Minibinder mutations against a DUF2147 domain-containing protein

The starting design is a 74-residue helical minibinder that lies across strands and loops of its target, a DUF2147 domain-containing protein from Pseudomonadota. All structures and binding effects here come from evaluating computer-modelled interfaces, and none is measured.

Target: MKNATRATLLALACALLTPAAWAQSAAGTWKTIDDETKQAKALVQISEGADGQLSGRIVKLFNKPDAVCEKCDGANKGKPINGLTIVWGLKKDGEVWNGGEILDPKSGKVYSAKMKLVDGGSKLEVRGFLGVSLLGRTQVWERQ

Starting design: IWDNGVSAEAFEYNAALADRIFRLARSRGGSAAARRREIRRLARELFRSLRESNFPVDPEDRAIMARIRRLLNQ

Co-folded model of the target and the binder:
């Protein structure tokens, strides 16, 4: 009787040890959606470095998996888009990550970036913007 | 993010206009009346360009446009 009761309590205790405040982290694999077709475009793996900064790498392209960054500058010119680091330098600032940059592999352009978890952490608002005005574009990525 | 109906060129043109507006609004050099006239000119061009480029406007962009409109009324 004691052993069966302890086994049941240990099972419940393990379930209760799941943090109620799930670590509010953007790390993980995220699916990007084409704004016009509503189809998946890519999977992006976001990682947190030792300094707490986030970066993101394309790990899958759903369309044109062999595409290269023809318009990229520098070391990225002509590199496969699959495997390309497209977001970096994001630092946590309260409820958002900001201060980073995002590369658009289609145009080769780099924009300022910020991110915020929404919908209970199941979605990631990603905004690329320019200048001091902060005019930009926002996409919503889906956690996988 | 960038695979929509707004070209990178149009996006960068609109952003540059907005930047010039906010830089002038922060400036204390020269004539205040001259700065306000130039802000009005740039804002009219920006709003024209946003309409012509079919620029999608999310809530954060609407807030930025509202800030520019308040500058026009000062």
């Amino acid at each position: 009787m004691k052993n069966a009761t302890r086994a049941t309590l240990l099972a419940l205790a393990c379930a209760l040890l799941t943090p109620a405040a799930w670590a509010q982290s953007a790390a993980g694999t995220w699916k990007t959606i084409d704004d016009e077709t509503k189809q998946a475009k890519a999977l992006v793996q976001i990682s947190e470095g030792a300094d707490g900064q986030l970066s993101g790498r394309i790990v899958k392209l759903f369309n044109k998996p062999d595409a290269v960054c023809e318009k990229c500058d520098g070391a990225n010119k002509g590199k496969p888009i699959n495997g390309l680091t497209i977001v970096w330098g994001l630092k946590k600032d309260g409820e958002v990550w900001n201060g980073g940059e995002i590369l658009d592999p289609k145009s080769g352009k780099v924009y300022s970036a910020k991110m915020k978890l929404v919908d209970g952490g199941s979605k990631l608002e990603v905004r690329g913007f320019l200048g001091v005005s902060l005019l930009g574009r926002t996409q919503v990525w889906e956690r996988q | 993010i960038w695979d929509n109906g707004v070209s990178a060129e149009a996006f960068e043109y609109n952003a540059a206009l907005a930047d010039r507006i906010f830089r002038l609004a922060r400036s204390r050099g020269g004539s205040a009346a001259a700065r306000r006239r130039e802000i009005r000119r740039l804002a009219r061009e920006l709003f024209r360009s946003l309409r012509e480029s079919n620029f999608p406007v999310d809530p954060e962009d609407r807030a930025i446009m509202a800030r520019i409109r308040r500058l026009l009324n000062q």

The binder's N-terminal loop sets W2 among target I102, D104, Y111, G128 and R137. Along helix 1, binder F11 and A15 rest on target L130, and binder D19 hydrogen-bonds to the target's V132–S133 turn. Further on, binder F55 and I64 touch target L135, while binder D58, E60 and D61 form salt bridges with target R127.

Each candidate carries binder mutations made on the parent, the best design so far, and is compared with it.

1. The F11V + D19E form of the binder is predicted to grip the target far less tightly. In the parent, F11 covers target Y111, L130 and G136, and D19 bonds to the target's V132–S133 turn. The variant cannot be placed reliably, so any explanation is inference: valine may leave a gap where the ring was, and glutamate may overshoot the turn.

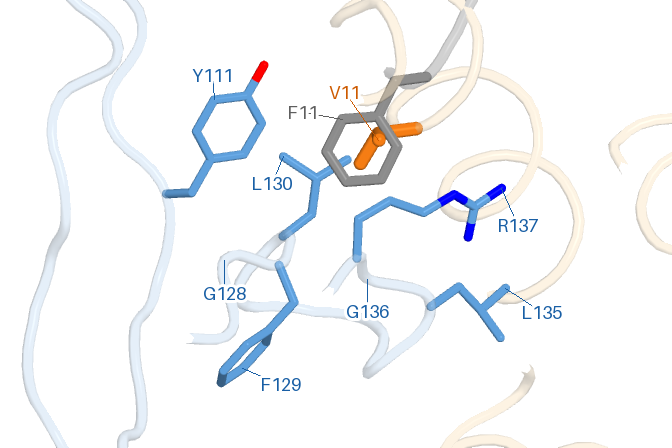
F11V near target Y111, L130 and G136, with the old side chain gray, the new one orange and target residues blue. Here and below, any dashes link polar atoms that lie close in one sampled model; some don't hold up in repeat predictions, and the text doesn't count them.

2. The E12R + E60H change is predicted to hurt binding. Binder E12 lies against target K109 and L130, and binder E60 forms salt bridges with target K114 and R127. The new contacts are uncertain, but both mutations remove an acid from beside basic target residues, and arginine may add repulsion.

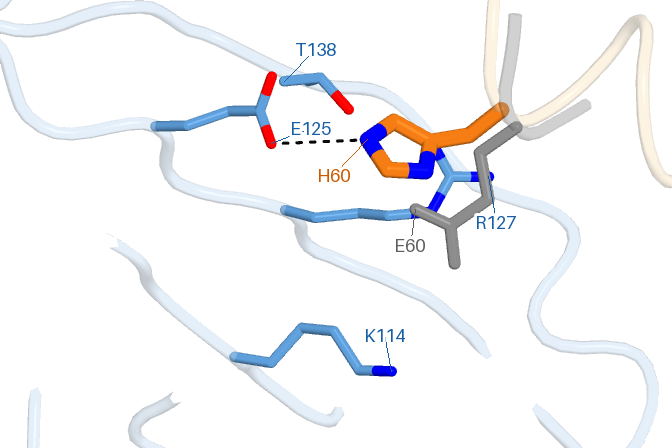
E60H with target K114, E125 and R127.

3. The A8L + A15S variant's predicted affinity for the target decreases. Binder A8 only grazes target S107, K109 and Y111, whereas A15 sits against target L130. No dependable binding geometry emerges. Leucine could crowd the edge of the site, or serine's hydroxyl could suit the nonpolar L130 poorly.

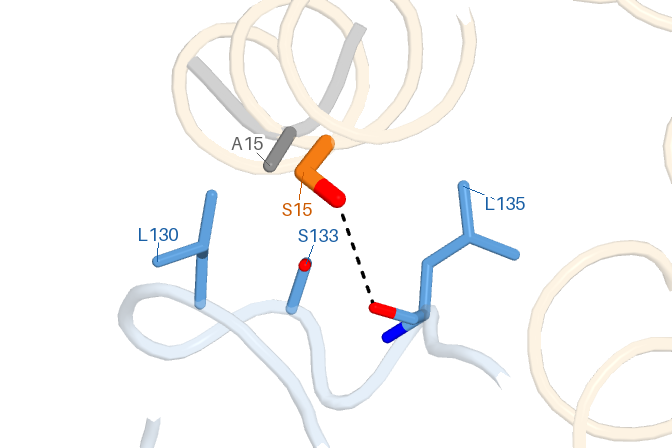
A15S with target L130, S133 and L135.

4. Following I1M + D19A, modelled binding to the target is reduced. The parent's I1 rests on target Q139 and bonds to it through the backbone. The variant's position is unresolved, but alanine cannot make D19's side-chain hydrogen bonds to the target turn, a plausible cost.

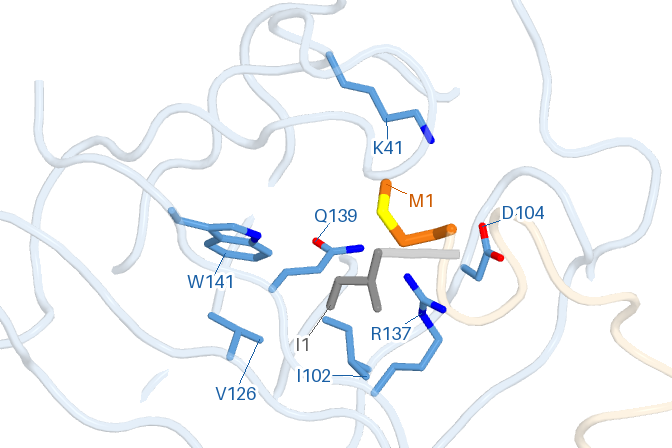
I1M with target I102, Q139 and W141.

5. The binder carrying F11K + P56D falls far short of the parent in predicted binding. Binder P56 has only a glancing contact with target R137, and the model settles on no arrangement for the variant. Lysine at position 11 would put a charge on the largely nonpolar patch around target L130, which is probably costly.

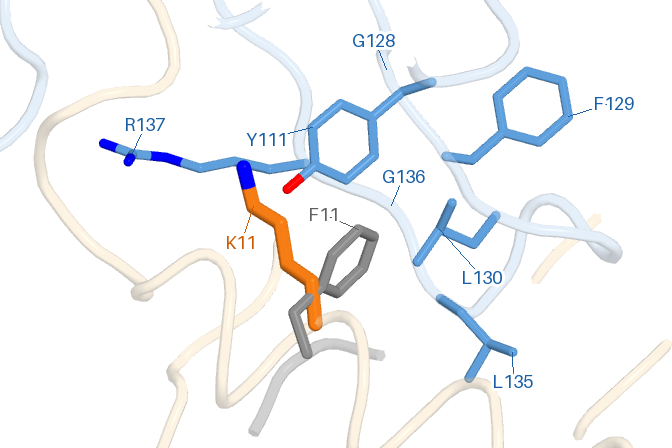
F11K with target Y111, L130 and G136.

6. The E12Q + R23I form is predicted to grip the target about as tightly as the parent. Q12 loosens against target K109 and L130, and I23 gives up R23's contact with target V132. Binder D3 also leaves the like charge of target D34. The lost contacts appear dispensable, unless that relief offsets them. The starting design remains the parent.

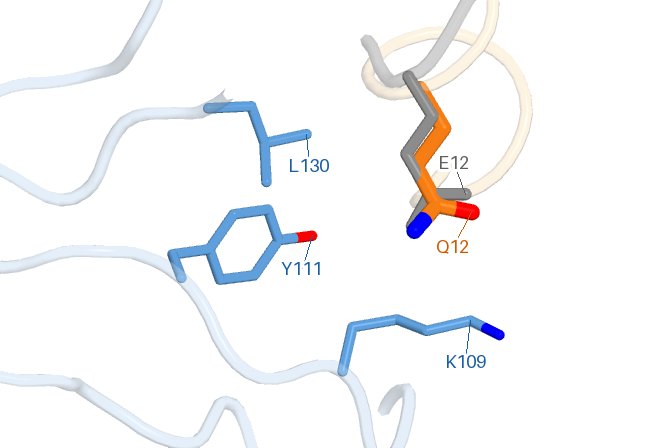
E12Q with target K109, Y111 and L130.

7. The R23K + E60L change is predicted to hurt binding badly, and the variant has no trustworthy placement. Lysine keeps the charge at binder position 23, which has just accepted isoleucine in another pair. Suspicion therefore falls on leucine, which cannot replace E60's salt bridges to target K114 and R127.

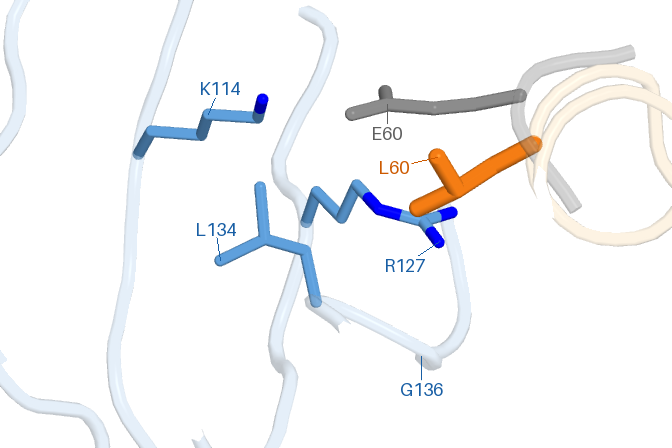
E60L, laid onto the parent's pose, with target K114 and R127.

8. The W2Y + D61T variant's computed affinity for the target increases. Y2 keeps tryptophan's contacts with target I102, Y111 and G128, drops those with D104 and R137, and hydrogen-bonds to the G128 backbone. T61 stays on target L135 but loses aspartate's salt bridge to R127 and bond to G136. The new hydrogen bond may help, as may thinning the binder's cluster of acids, but the effects cannot be separated. This candidate becomes the parent.

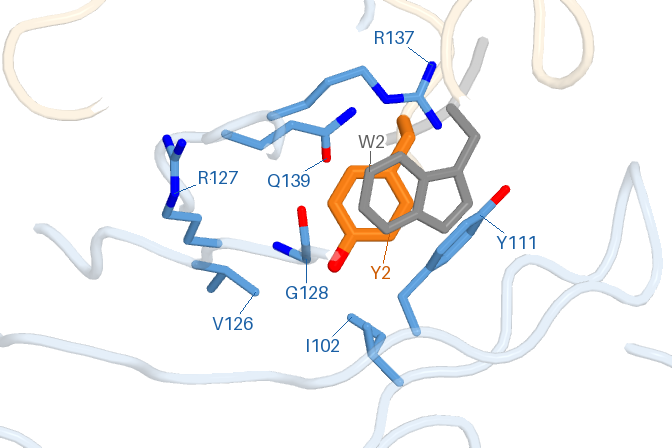
W2Y with target I102, Y111 and G128.

9. Following D19A + R26Q, predicted binding is greatly reduced. A19 merely brushes target V132 and S133, without aspartate's hydrogen bonds. Q26 loses what was only a faint contact with target V132, and binder F55 slips off target R137. The missing D19 bonds are the likeliest cause, in keeping with candidates 1 and 4.

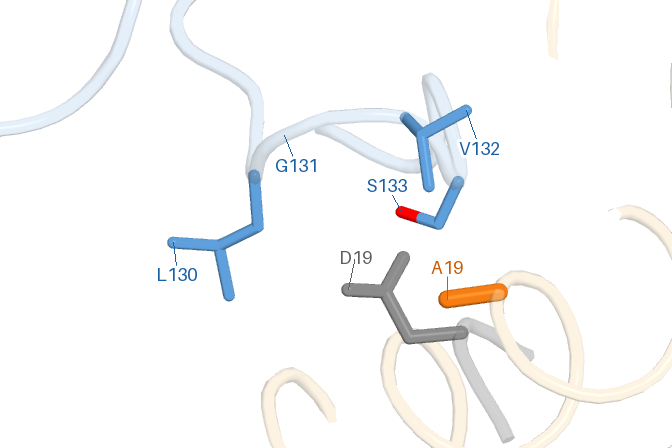
D19A with target G131, V132 and S133.

10. The binder carrying I1T + E60Y underperforms the parent in modelled binding. T1 keeps the backbone bond to target Q139 but loses isoleucine's packing against I102, Q139 and W141. Y60 touches target R127 and hydrogen-bonds to E125, apparently a poor trade for glutamate's salt bridges to K114 and R127.

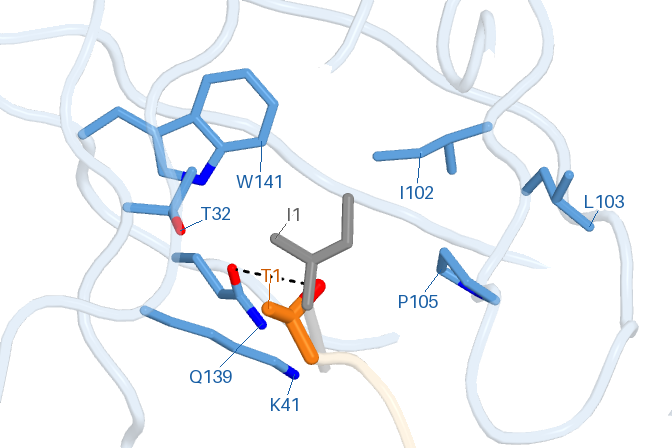
I1T with target I102, Q139 and W141.

11. The A15L + F55Y form is expected to grip the target less tightly. L15 reaches beyond target L130 to Y111 and L135, while Y55 trades packing on target G136 and R137 for a bond to the G136 backbone. Meanwhile, binder D19 loses its bonds to target S133. The bulkier leucine may prop helix 1 away from that turn, so added contact in one place costs hydrogen bonds in another.

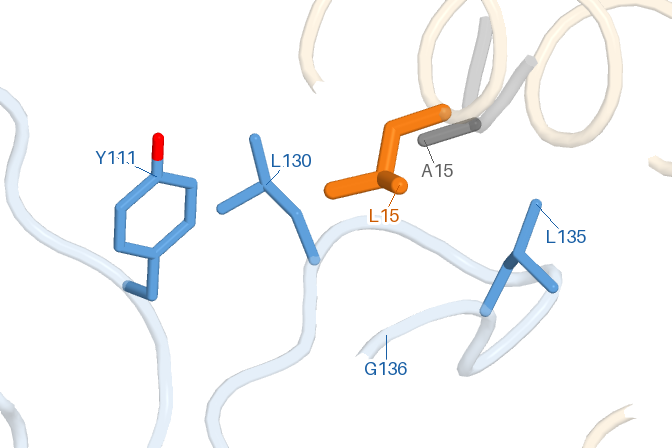
A15L with target Y111, L130 and L135.

12. The D3S + D19S change hurts predicted binding. Binder position 3 makes only marginal contact in both this parent and the variant. S19 loses aspartate's hold on target V132 and S133, and binder F55 leaves target R137. Although polar, serine seems too short to replace a carboxylate that accepts hydrogen bonds from both backbone and side chain.

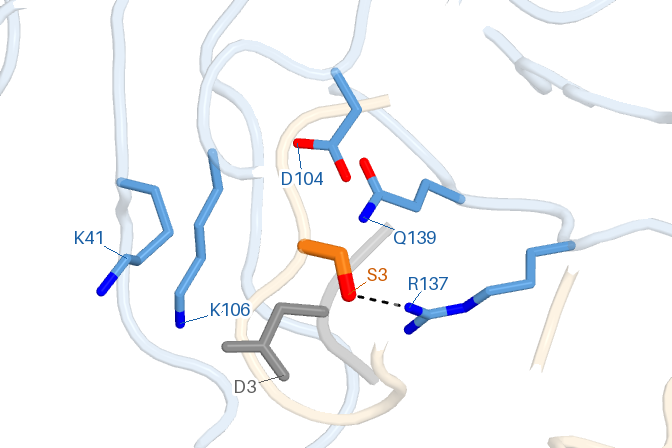
D3S with target K41, D104, K106 and R137.

13. The I1M + E12N variant's modelled affinity for the target decreases. M1 moves from target I102, Q139 and W141 to I58 and P105, losing the backbone bond to Q139. N12 lacks the salt bridge that E12 makes with target K109 in this parent. Gains elsewhere, including a salt bridge from binder D3 to target K41, do not compensate. Since glutamine was tolerated at position 12, the displaced N-terminus may matter more.

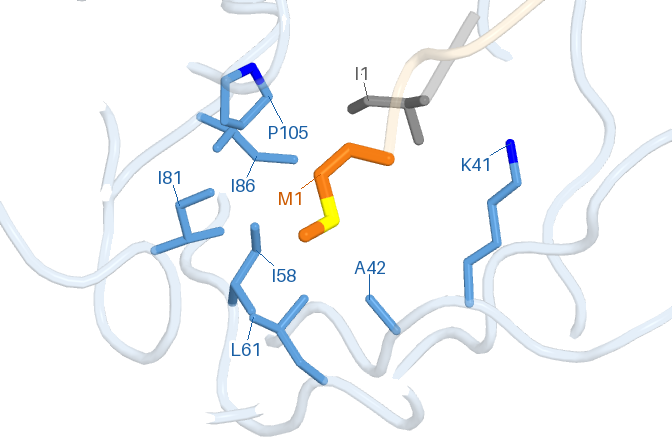
I1M with target I58, L61 and P105.

14. Following F11Y + I64V, computed binding is reduced. Y11 stays on target Y111, L130 and G136 and bonds to the backbone of G128 and R137, but leaves F129. V64 still touches target L135, while binder F55 loses target R137. The new hydrogen bonds may not repay the cost of burying a hydroxyl, though the smaller valine could also contribute.

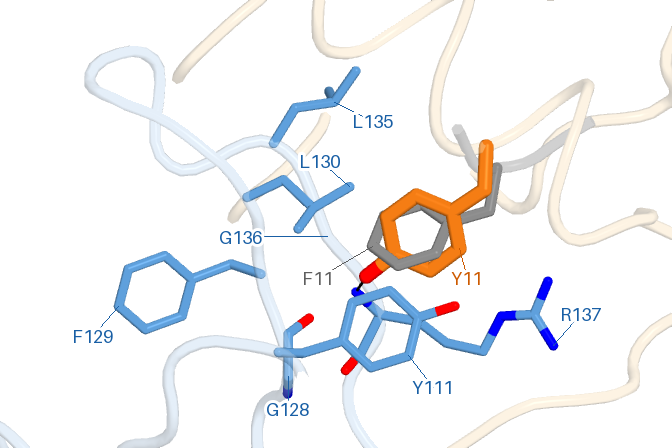
F11Y with target Y111, G128, F129 and R137.

15. The binder carrying F11Y + N14W underperforms the parent in predicted binding. This time Y11 rests on target G136 and R137, away from Y111, F129 and L130. W14, like asparagine, scarcely reaches target L135, and binder F55 loses its contact there. Two weaker candidates sharing tyrosine suggest that this patch prefers phenylalanine.

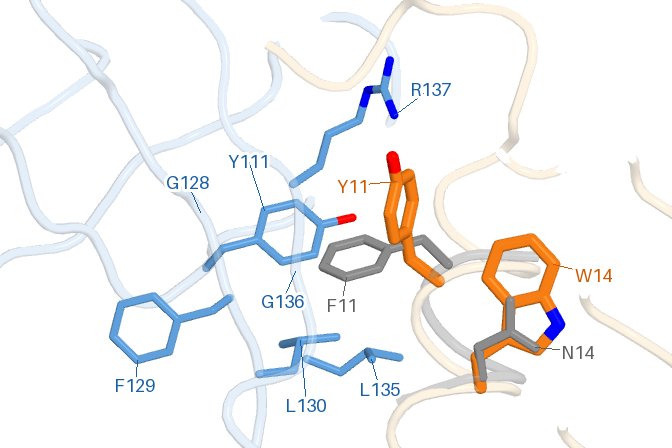
F11Y + N14W with target Y111, L130, L135 and G136.

16. The N14M + F22V form is predicted to grip the target far more tightly. M14 still only skims target L135, while V22 touches target V132 as well as phenylalanine's partner, S133. The backbone of binder I1 and D3 gains bonds to target K41, and binder T61 and I64 leave target L135. These shifts do not readily explain so large a gain. Valine may fit the turn better, and methionine generally favors a helix more than asparagine does. Both mutations pass into the new parent.

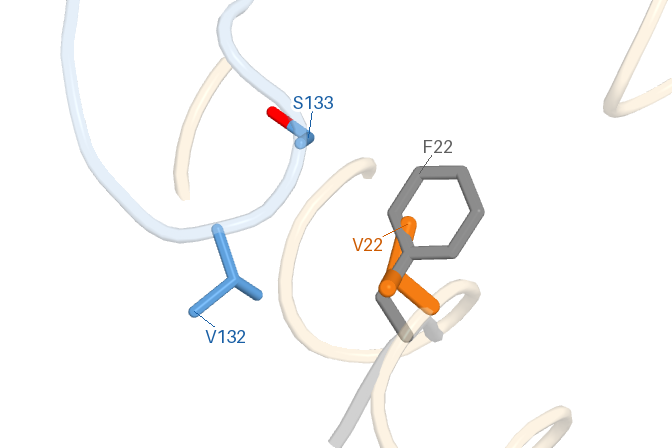
F22V with target V132 and S133.

17. The A18G + F55E change is predicted to hurt binding severely. E55 forms a salt bridge with target R137 but abandons phenylalanine's packing on L135. G18, like alanine, makes little contact, and the binder's N-terminal loop loses its links to target K41 and K106. A salt bridge may be a poor substitute for nonpolar cover here, and glycine may also loosen helix 1.

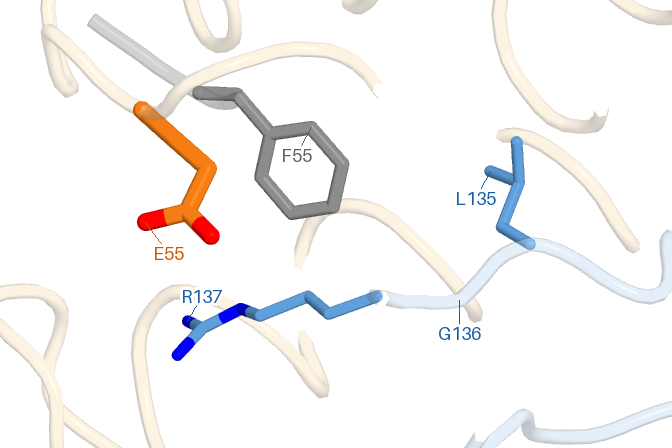
F55E with target L135, G136 and R137.

18. The Y2W + N4P variant's predicted affinity for the target increases. In this parent, Y2 packs only against target D104 and Q139. The restored tryptophan nestles among target I102, Y111, V126, G128, R137 and Q139 and bonds to the R137 backbone. P4 gives up asparagine's hydrogen bond to R137, but binder D3 now engages that arginine through a salt bridge and a backbone bond. Binder I1 shifts its backbone bond from target K41 to T32. Proline may stiffen the loop in a shape that suits tryptophan, which could explain why the reverse swap was part of a gain in candidate 8. This candidate becomes the parent.

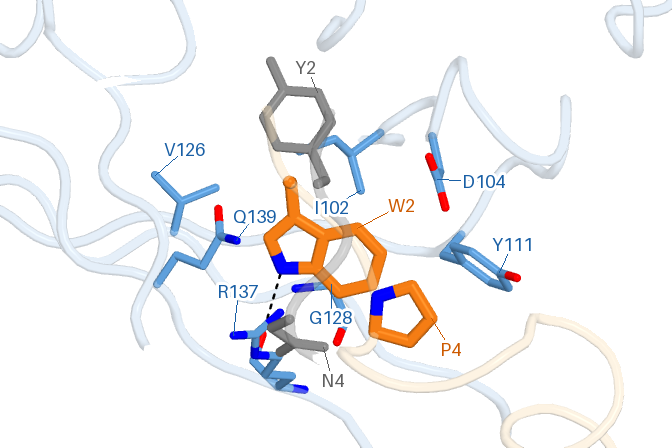
Y2W + N4P with target I102, Y111, V126 and R137.

19. Following E12M + A15R, modelled binding is sharply reduced. M12 moves onto target L130, losing glutamate's contact with K109 and hydrogen bond to Y111. R15 still touches target L130, and binder F55 leaves target G136. A long, charged side chain probably fits poorly where alanine sat, though the lost polar contact may share the blame.

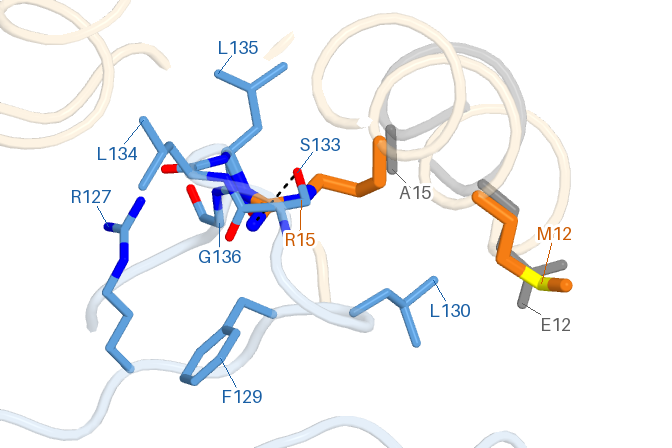
E12M + A15R with target F129, L130 and L135.

The best design is candidate 18, with a confidently modelled interface and far stronger predicted binding than the start. It carries N4P + N14M + F22V + D61T, with position 2 back to tryptophan.

Final design: IWDPGVSAEAFEYMAALADRIVRLARSRGGSAAARRREIRRLARELFRSLRESNFPVDPETRAIMARIRRLLNQ

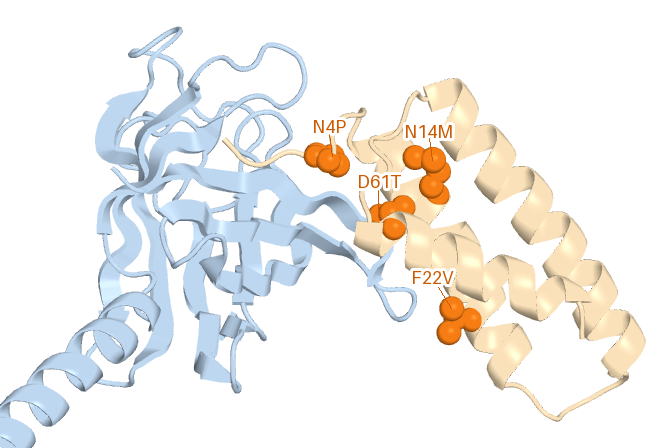
The final complex, with the target pale blue, the binder pale orange and side chains that differ from the start as orange spheres.

Every candidate changes a pair of residues, so preferences at single positions remain inferences. At the binder's N-terminus, the predictions favor isoleucine at position 1 and an aromatic ring at position 2 near target I102 and Y111, with tryptophan alongside P4 doing best. On helix 1, they favor F11 and a small A15 over target L130, D19 to hydrogen-bond with the target's V132–S133 turn, and V22 together with M14. Binder position 12 appears to suit glutamate or glutamine, and position 23 seems tolerant.

Further along the binder, the predictions favor keeping F55 near target L135–R137 and the acidic E60 opposite target K114 and R127, while position 61 can do without its charge. They disfavor shrinking F11 or making it more polar, enlarging A15, replacing D19 and neutralizing E60, even when the substitute brings a new contact of its own.